# Fitting an antibody Fv to a Methanobrevibacter DUF5615 protein

This site mixes nonpolar side chains with charged groups and exposed backbone. A binder has to cover the greasy surface while offering partners to the polar atoms it takes away from water. The target is a DUF5615 domain-containing protein from Methanobrevibacter, possibly just one domain of it. All structures and binding effects here come from computation, not experiment.

Target: MVVFNMEFICPVLGEGDERDFIAIGHAENFKIAVFTDLDMYHEGCKYLGVSGYEPIKVSDKLFKDLAKKDDEFTGIIVNIHNEKKIINKEELERL

Starting Fv: VH: EVQLLESGGGVVQPGGSLRLSCAASGFTLSDASMNWVRQAPGRGLEWVSAISRKRGKIYYADSVKGRFTISRDNSKNTLYLQMNSLRAEDTAVYYCAKEIEVDTDGDDIAAILYWGQGTLVTVSS VL: DIVMTQSPLSLPVTPGEPASISCRSSQSSQNGYYFITADWYLQKPGQSPQLLIYLISNRFSGVPDRFSGSGSGTDFTLKISRVEAEDVGVYYCMQDTRYPFTFGQGTRLEIK

Modelled complex:
């Protein structure tokens, strides 16, 4: 069975292994901000007021792995500037 | 509806002790992250202590660490703050506050939403 | 500890005029994450604090749309498009990303 990965555009700051994602919420209960395409990314970063970030395409596999390993990570927020769709930890694990 | 009612404030001498209570209704206390926040007269807000929903971890501001103890009694749905070795700078209105609790729907937002009306603690000689 | 620095600390405003309050966070990235969370509270005279804005720009239910929040990196702004008499009080920004939670010093909004 071929598994099709869902892909997101994520704002990241830094280089290589020291890249930082934008986290929303509490250090013990947070979500990562992601976007469905570059237009949403640019609008979202303008909304969040962030600059100097780089749009990086990532697959949902990264977030599935985080959901299994990190109790403090509770999901992702897709397009926080408009629809604000939340994909929680349990939903990520089922993809 | 969520309600928080603080009690137990009063006047106490330096070095004394006092226990504050916060009676909660409209939710199960053990399912929520709870905070104590204080405000000295004419001053700003200062976070004091929390007991987090996740794993029940307990946190204190450095200014109170070792002197104050946060706890809860789930059978009474009540949050406590035991204050020992009280100092003049502990004089404040103490608020009990509940964070937003969303365990299952992904709206897990760390914001203090519900505040009690506060109880005044005065430490004076 | 993360320091939240507000400006101005005193804000006299003529009714109907706009107002703007700034808040800067001293936060740094942690474990591969850069937390950008600022909440805004209003404490009206003689009352407990009440939530206005969470997650930078989200108005809490029942908050008038003349209130808006925005952020740029670690700099956050609360704007009131047209100040009304009921808006008098002390405005606080807060970070709740790491313990200890920390508040700005407060901005006292007063009617001229």
């Amino acid at each position: 069975m071929v598994v099709f990965n869902m892909e997101f555009i994520c704002p990241v700051l830094g280089e290589g292994d020291e890249r930082d994602f934008i986290a929303i919420g509490h250090a013990e209960n947070f979500k990562i901000a992601v976007f469905t395409d570059l237009d949403m990314y640019h609008e979202g970063c303008k909304y969040l007021g962030v600059s100097g970030y780089e749009p990086i395409k990532v697959s949902d596999k990264l977030f599935k792995d985080l959901a299994k390993k990190d109790d403090e990570f509770t999901g992702i927020i897709v397009n926080i500037h408009n629809e604000k769709k939340i994909i929680n930890k349990e939903e990520l694990e089922r993809l | 509806e969520v309600q928080l009612l603080e009690s137990g404030g009063g006047v106490v001498q330096p070095g004394g002790s006092l226990r504050l209570s916060c009676a909660a209704s409209g939710f199960t206390l053990s399912d929520a992250s709870m905070n104590w926040v204080r405000q000295a007269p004419g001053r700003g807000l200062e976070w004091v202590s929390a007991i987090s929903r996740k794993r029940g971890k307990i946190y204190y501001a450095d200014s109170v660490k070792g002197r104050f103890t946060i706890s809860r009694d789930n059978s009474k749905n009540t949050l406590y703050l035991q204050m020992n070795s009280l100092r003049a700078e502990d004089t404040a209105v103490y608020y009990c506050a509940k964070e937003i609790e969303v365990d299952t729907d992904g709206d897990d937002i760390a914001a203090i939403l519900y505040w009690g009306q506060g109880t005044l603690v005065t430490v004076s000689s | 500890d993360i320091v939240m620095t507000q400006s101005p600390l005193s804000l006299p405003v003529t009714p109907g005029e706009p107002a703007s309050i700034s808040c800067r966070s001293s936060q740094s990235s942690q474990n591969g994450y850069y937390f950008i969370t600022a909440d805004w509270y209003l404490q009206k005279p003689g009352q407990s604090p009440q939530l206005l804005i969470y997650l930078i720009s989200n108005r809490f239910s029942g908050v008038p749309d003349r209130f808006s929040g925005s952020g740029s990196g670690t700099d956050f702004t609360l704007k009131i498009s047209r100040v009304e008499a009921e808006d008098v009080g002390v405005y606080y920004c807060m970070q709740d990303t790491r313990y200890p939670f920390t508040f700005g010093q407060g901005t006292r909004l007063e009617i001229k």

H: and L: mark the binder's heavy and light chains; unprefixed residues belong to the target. Numbering is sequential along each chain. Each variant is compared with the parent sequence, the best design up to that point.

## 1. L:S57K/L:Y99W

This pair is predicted to bind worse and is dropped. In the parent, L:S57 in CDR-L2 grazes Y47, and L:Y99 in CDR-L3 packs against H26. Both replacements are larger, but the variant has no reliable pose to show whether crowding is responsible.

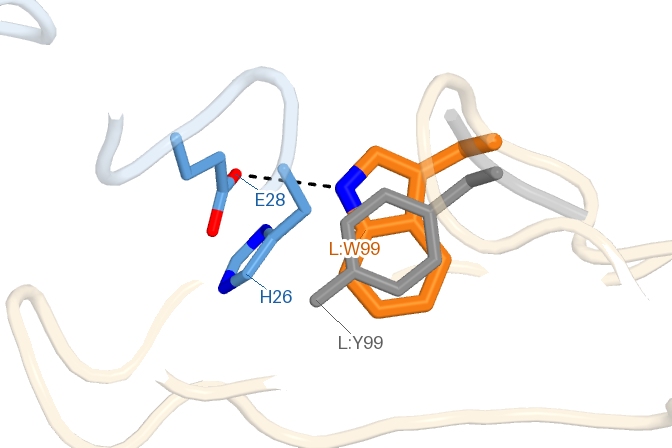
L:Y99W near H26 and E28, with the old side chain gray, the new one orange and target residues blue. These views use one predicted model apiece and draw its polar contacts as dashes; a bond that most other predictions lack is treated as absent in the text.

## 2. L:I36L

The mutation is predicted to be tolerated, with no clear gain, so the parent stays. L:I36 in CDR-L1 has no consistent target contact here, whereas leucine packs against I22. An added nonpolar contact need not improve the prediction.

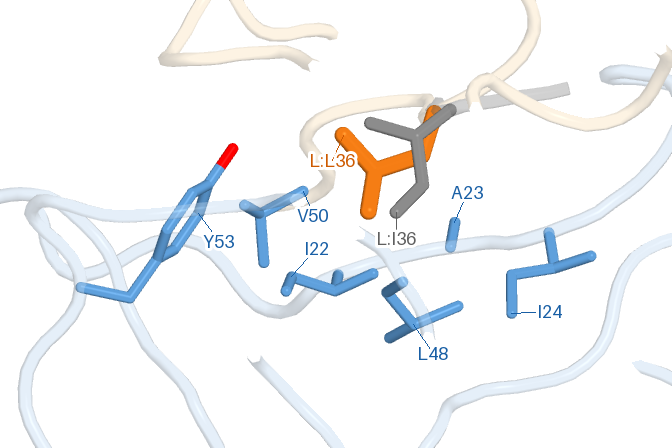
L:I36L with I22, A23, I24 and L48.

## 3. L:L55K/L:T97G

The modelled interaction is essentially unchanged, and the parent is retained. Lysine loosens CDR-L2's packing on I24, and glycine gives up CDR-L3's backbone hydrogen bond to A27. The pose shifts, and new contacts, including a salt bridge from H:K57 to E72, may compensate.

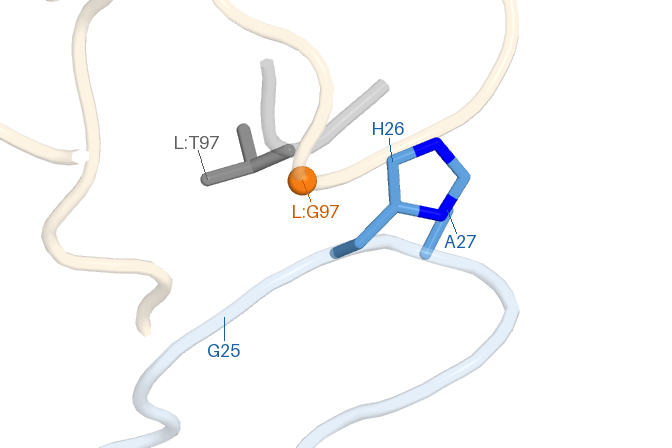
L:T97G beside G25, H26 and A27.

## 4. L:D96Y/L:T97V

These mutations are predicted to boost binding and enter the parent sequence. L:D96 only brushes G25 and H26, while tyrosine packs against H26. Valine loses the backbone bond to A27. Replacing a carboxylate with a ring beside histidine plausibly helps, though the two effects cannot be separated.

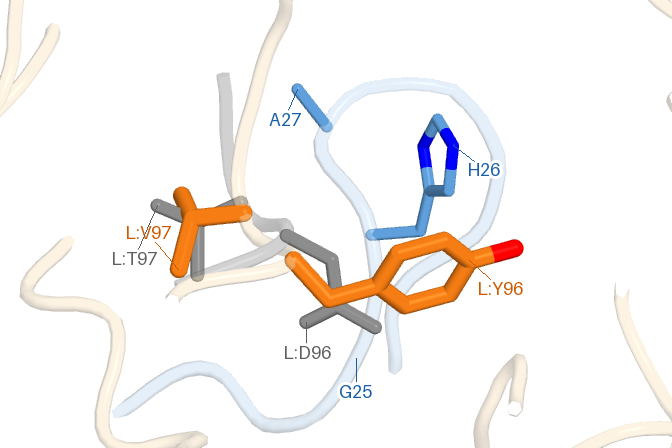
L:D96Y/L:T97V with G25, H26 and A27.

## 5. L:Y99F

The modelled interaction gets stronger, and L:F99 is carried forward. The parent's tyrosine now packs on E28; phenylalanine contacts both A27 and E28. Only a hydroxyl is removed, which suggests that the ring fits this loop better without a polar tip.

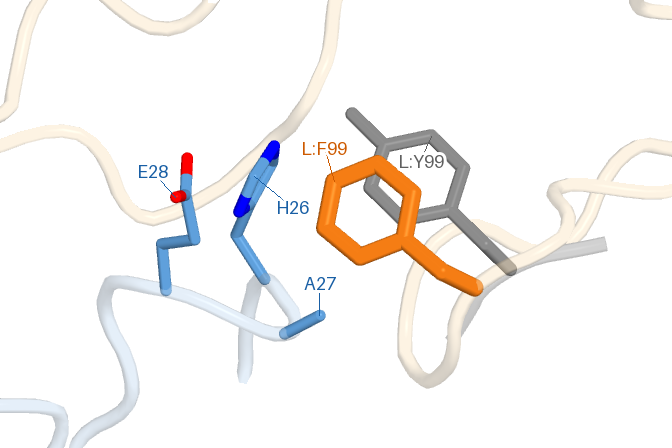
L:Y99F near H26, A27 and E28.

## 6. L:Q30I/L:S57P

This combination is predicted to diminish binding and is set aside. Neither residue at L:30 holds a steady target contact. L:S57 hydrogen-bonds to Y47, whereas proline packs on L48. Proline cannot donate a hydrogen bond, a possible cost that new packing on I24 and H26 does not appear to offset.

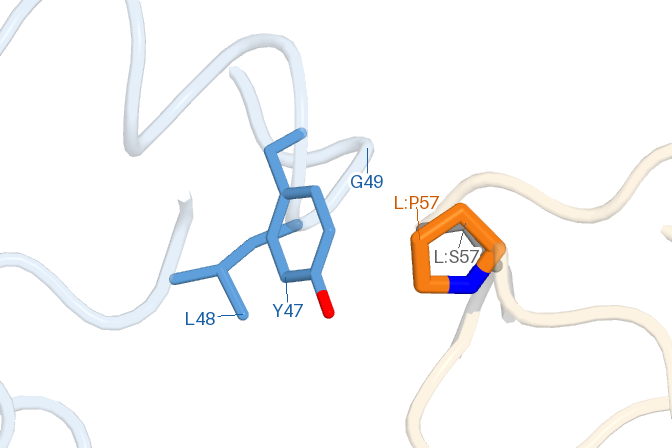
L:S57P near Y47, L48 and G49, with the old binder overlaid on the new pose.

## 7. L:Y33M/L:L55V

The variant is predicted to bind worse, leaving the parent in place. In CDR-L1, methionine reaches the same patch as tyrosine: F21, A23, F30 and I32. L:55 only skims I24 either way, and L:F101 loses its packing on H26. A flexible chain may cover the patch less well than a flat ring.

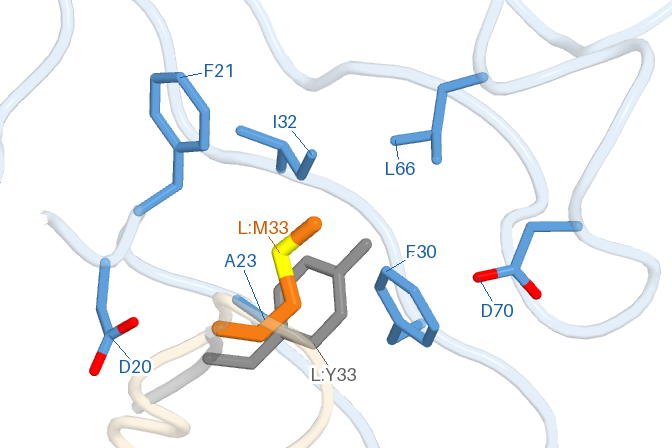
L:Y33M with F21, A23, F30 and I32.

## 8. L:I36V/L:Y96H

The modelled interaction gets weaker, and neither mutation is kept. L:I36 by now packs on I22 and forms a backbone hydrogen bond with A23; the shorter valine loses both. Histidine exchanges tyrosine's packing on G25 and H26 for a hydrogen bond to the G25 backbone. Reduced packing at either position could contribute.

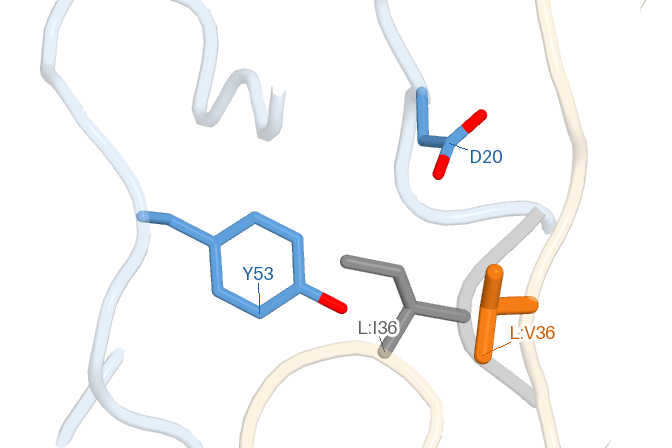
L:I36V with D20 and Y53, the old binder overlaid on the new pose.

## 9. H:D108T/H:I109G

This CDR-H3 pair is predicted to be advantageous and joins the parent sequence. H:D108 contacts N29; threonine instead packs on I24 and hydrogen-bonds to K31, a setting suited to its methyl and hydroxyl groups. Glycine removes a side chain that makes only glancing contacts and may let the loop settle. H:D107 takes over the backbone bond to N29 and H:K57 gains a salt bridge to E28, although hydrogen bonds to H26, A27 and E28 are lost.

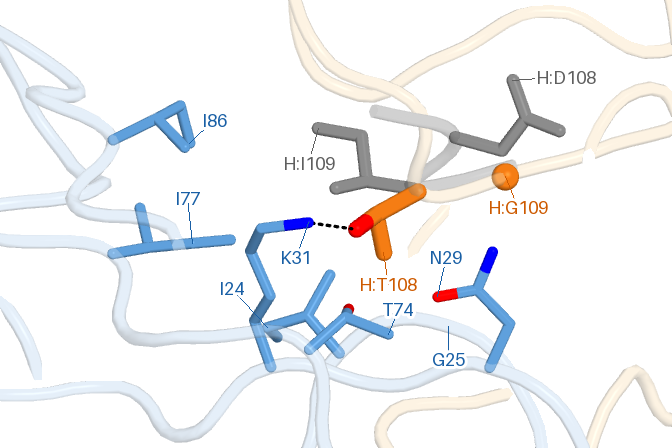
H:D108T/H:I109G near I24, G25, N29 and K31.

## 10. H:D105E/L:S57P

The variant is predicted to bind far worse and is discarded. H:105 has no steady target contact as either acid. Proline replaces the hydrogen bond from L:S57 to the Y47 backbone with packing on Y47. This echoes variant 6, but proline is never tested alone.

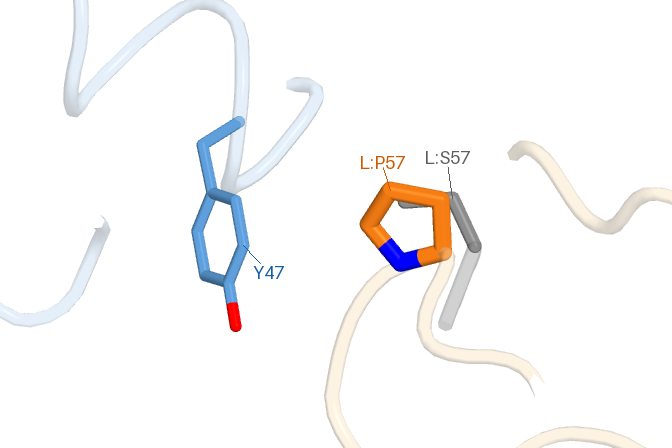
L:S57P beside Y47.

## 11. H:D105E/H:D107E

Lengthening both acids is predicted to be very damaging, so the parent stands. H:D107 makes a backbone bond to N29 and a salt bridge to K31; glutamate keeps neither, suggesting that geometry matters as well as charge. H:E105, shared with variant 10, again lacks steady contact but could disturb the loop.

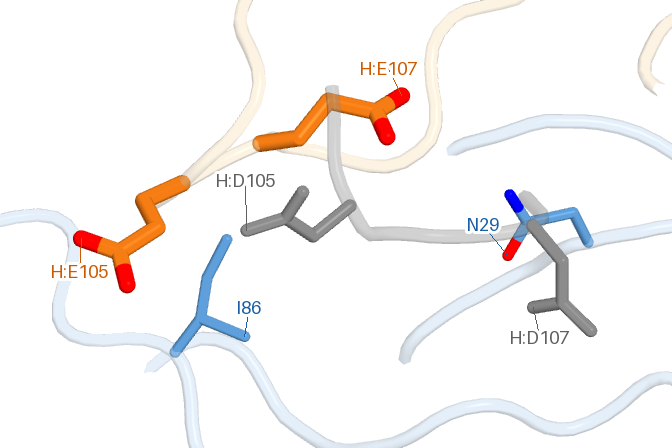
H:D105E/H:D107E with N29 and I86, the old binder overlaid on the new pose.

## 12. L:Y33L/L:I56W

The modelled interaction gets much weaker, and the pair is dropped. Leucine loses tyrosine's packing across F21, A23, F30 and I32. Tryptophan packs on Y47, where isoleucine only grazes L48. The pose moves, creating heavy-chain contacts with D71 but breaking salt bridges to E28 and K31. Lost coverage or added bulk could drive that shift.

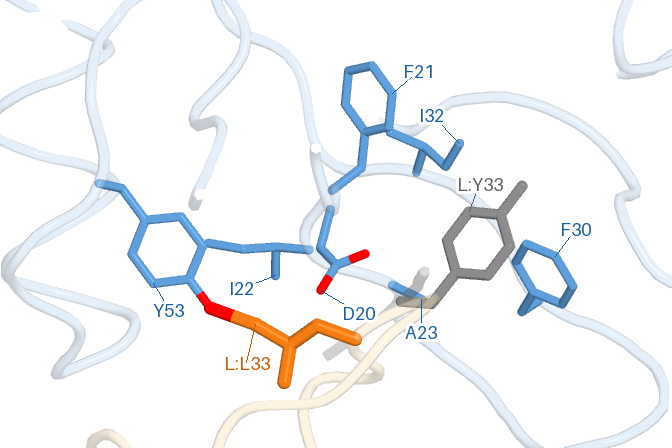
L:Y33L with F21, A23, F30 and I32.

## 13. H:D103T/H:G109F

These mutations are predicted to diminish binding sharply and are not kept. In the parent, H:D103 lightly touches K84 and I86, and H:G109 brushes G25. The variant removes a charge and adds a large ring, but no dependable pose emerges to explain the loss.

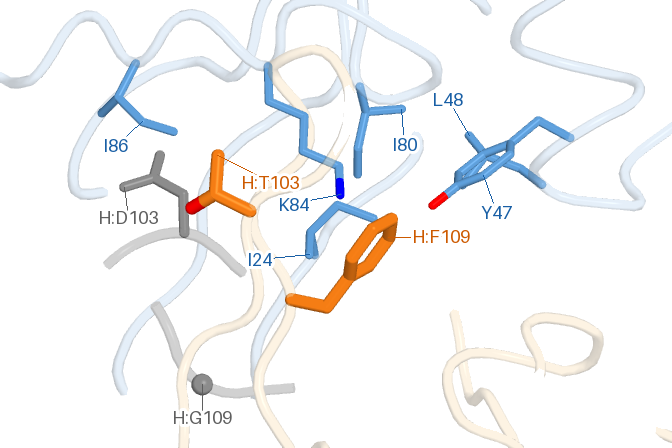
H:D103T/H:G109F near I24, K84 and I86, with the variant overlaid on the earlier pose.

## 14. H:D107T/H:T108Y

This variant is predicted to bind much worse, and the parent remains. H:D107 and H:T108 both engage K31, while also contacting N29 and I24, respectively. Threonine cannot form the salt bridge, and tyrosine may be too large, but the uncertain pose leaves both ideas unconfirmed.

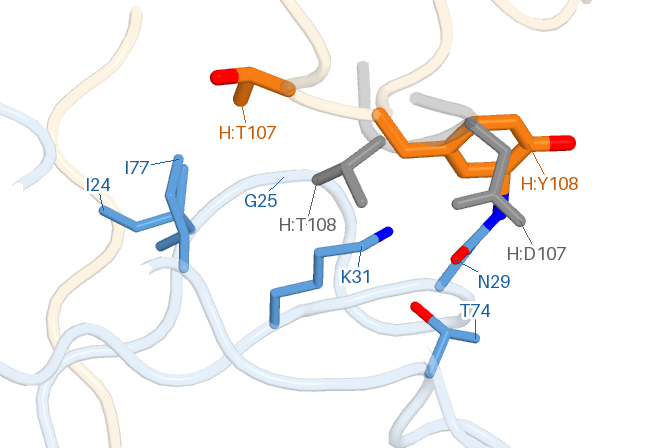
H:D107T/H:T108Y near I24, N29 and K31.

## 15. L:Y96Q/L:V97W

The pair is predicted to bind better and becomes the parent sequence. Glutamine gives up tyrosine's packing on G25 and H26. Tryptophan keeps the backbone bond that L:V97 has by now formed with A27, and adds packing on that residue. H:D103 gains a salt bridge to K31, while L:F35 and L:F99 release G25 and E28. The indole may compensate for the ring removed next door.

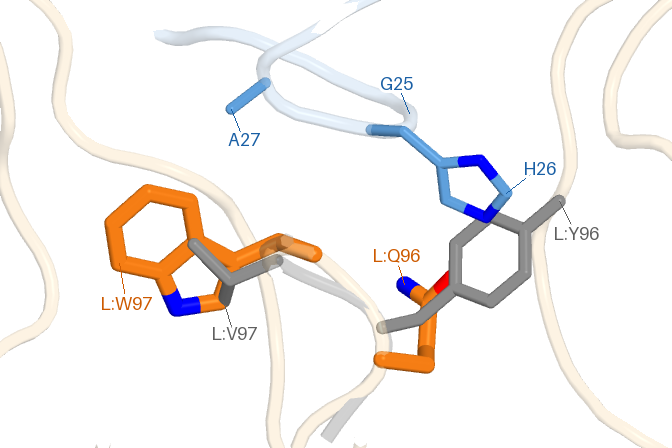
L:Y96Q/L:V97W with G25, H26 and A27.

## 16. H:T104D/L:R98Q

The modelled interaction gets far weaker, so both mutations are dropped. Neither original residue contacts the target steadily, and of the replacements only glutamine brushes A27. Packing on I86, A27 and Y47 is lost elsewhere, while some is gained on H26 and E28. Both mutations make the binder more negative, which might disfavor this acidic target; direct contacts explain little.

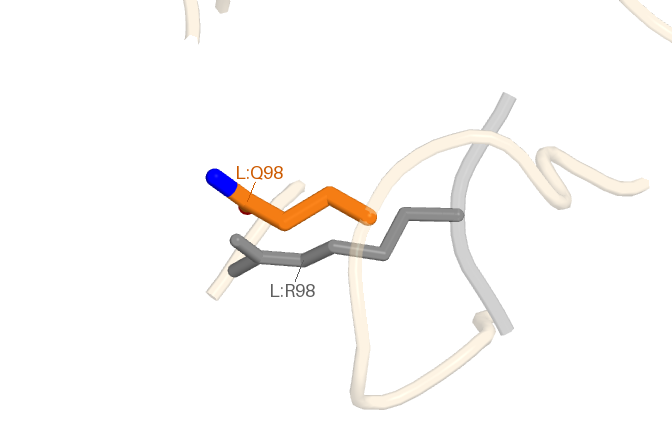
Close-up of L:R98Q, with no target residue near enough to draw.

## 17. L:T37D/L:W97V

This pair is predicted to be severely damaging and is discarded. Valine loses tryptophan's packing and backbone bond with A27. Aspartate presses against G25, where threonine has no steady contact, and neighboring L:F35 and L:I36 lose packing. Since valine appears in earlier parents, a poorly solvated aspartate may share the responsibility.

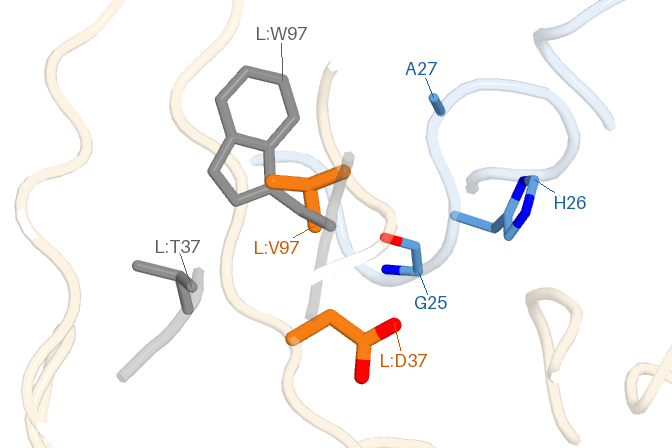
L:T37D/L:W97V beside G25, H26 and A27.

## The resulting design

Variant 15 is the best overall. It carries H:D108T/H:I109G/L:D96Q/L:T97W/L:Y99F and is predicted to bind far better than the starting Fv, with a confidently modelled interface.

Final Fv: VH: EVQLLESGGGVVQPGGSLRLSCAASGFTLSDASMNWVRQAPGRGLEWVSAISRKRGKIYYADSVKGRFTISRDNSKNTLYLQMNSLRAEDTAVYYCAKEIEVDTDGDTGAAILYWGQGTLVTVSS VL: DIVMTQSPLSLPVTPGEPASISCRSSQSSQNGYYFITADWYLQKPGQSPQLLIYLISNRFSGVPDRFSGSGSGTDFTLKISRVEAEDVGVYYCMQQWRFPFTFGQGTRLEIK

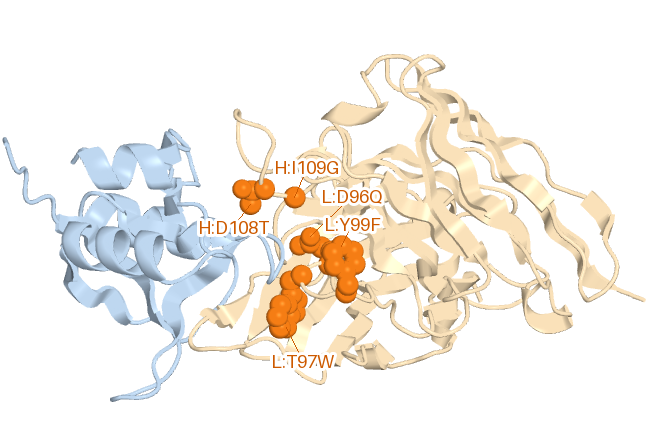
The final complex, with the target pale blue, the binder pale orange and side chains that differ from the start as orange spheres.

## What this target wants

The predictions favor a CDR-L1 that pairs its backbone with F21 and A23. Aromatic L:Y33 and L:F35 cover the patch around A23 and F30, while aliphatic L:I36 packs on I22, I24 and L48. Nearby, polar L:S57 and L:N58 hydrogen-bond to Y47.

At the loop from H26 to E28, the models favor rings: L:W97 on A27, L:F99 and L:F101 on H26, and H:Y59 on E28. Only L:Y99F shows a predicted gain in isolation.

In CDR-H3, the favored arrangement has short acids and small neighbors. H:D103 forms a salt bridge with K31, H:D107 bonds to N29 through backbone, and H:T108, next to H:G109, spans I24 and K31. Nonpolar H:V102 covers I24, I77 and I80.

The predictions argue against proline at L:57, nonaromatic residues at L:33, longer acids at H:105 and H:107, large rings at H:108 and H:109, and added negative charge at L:37 or through H:T104D/L:R98Q. Each warning comes from paired mutations, so the individual contributions remain uncertain.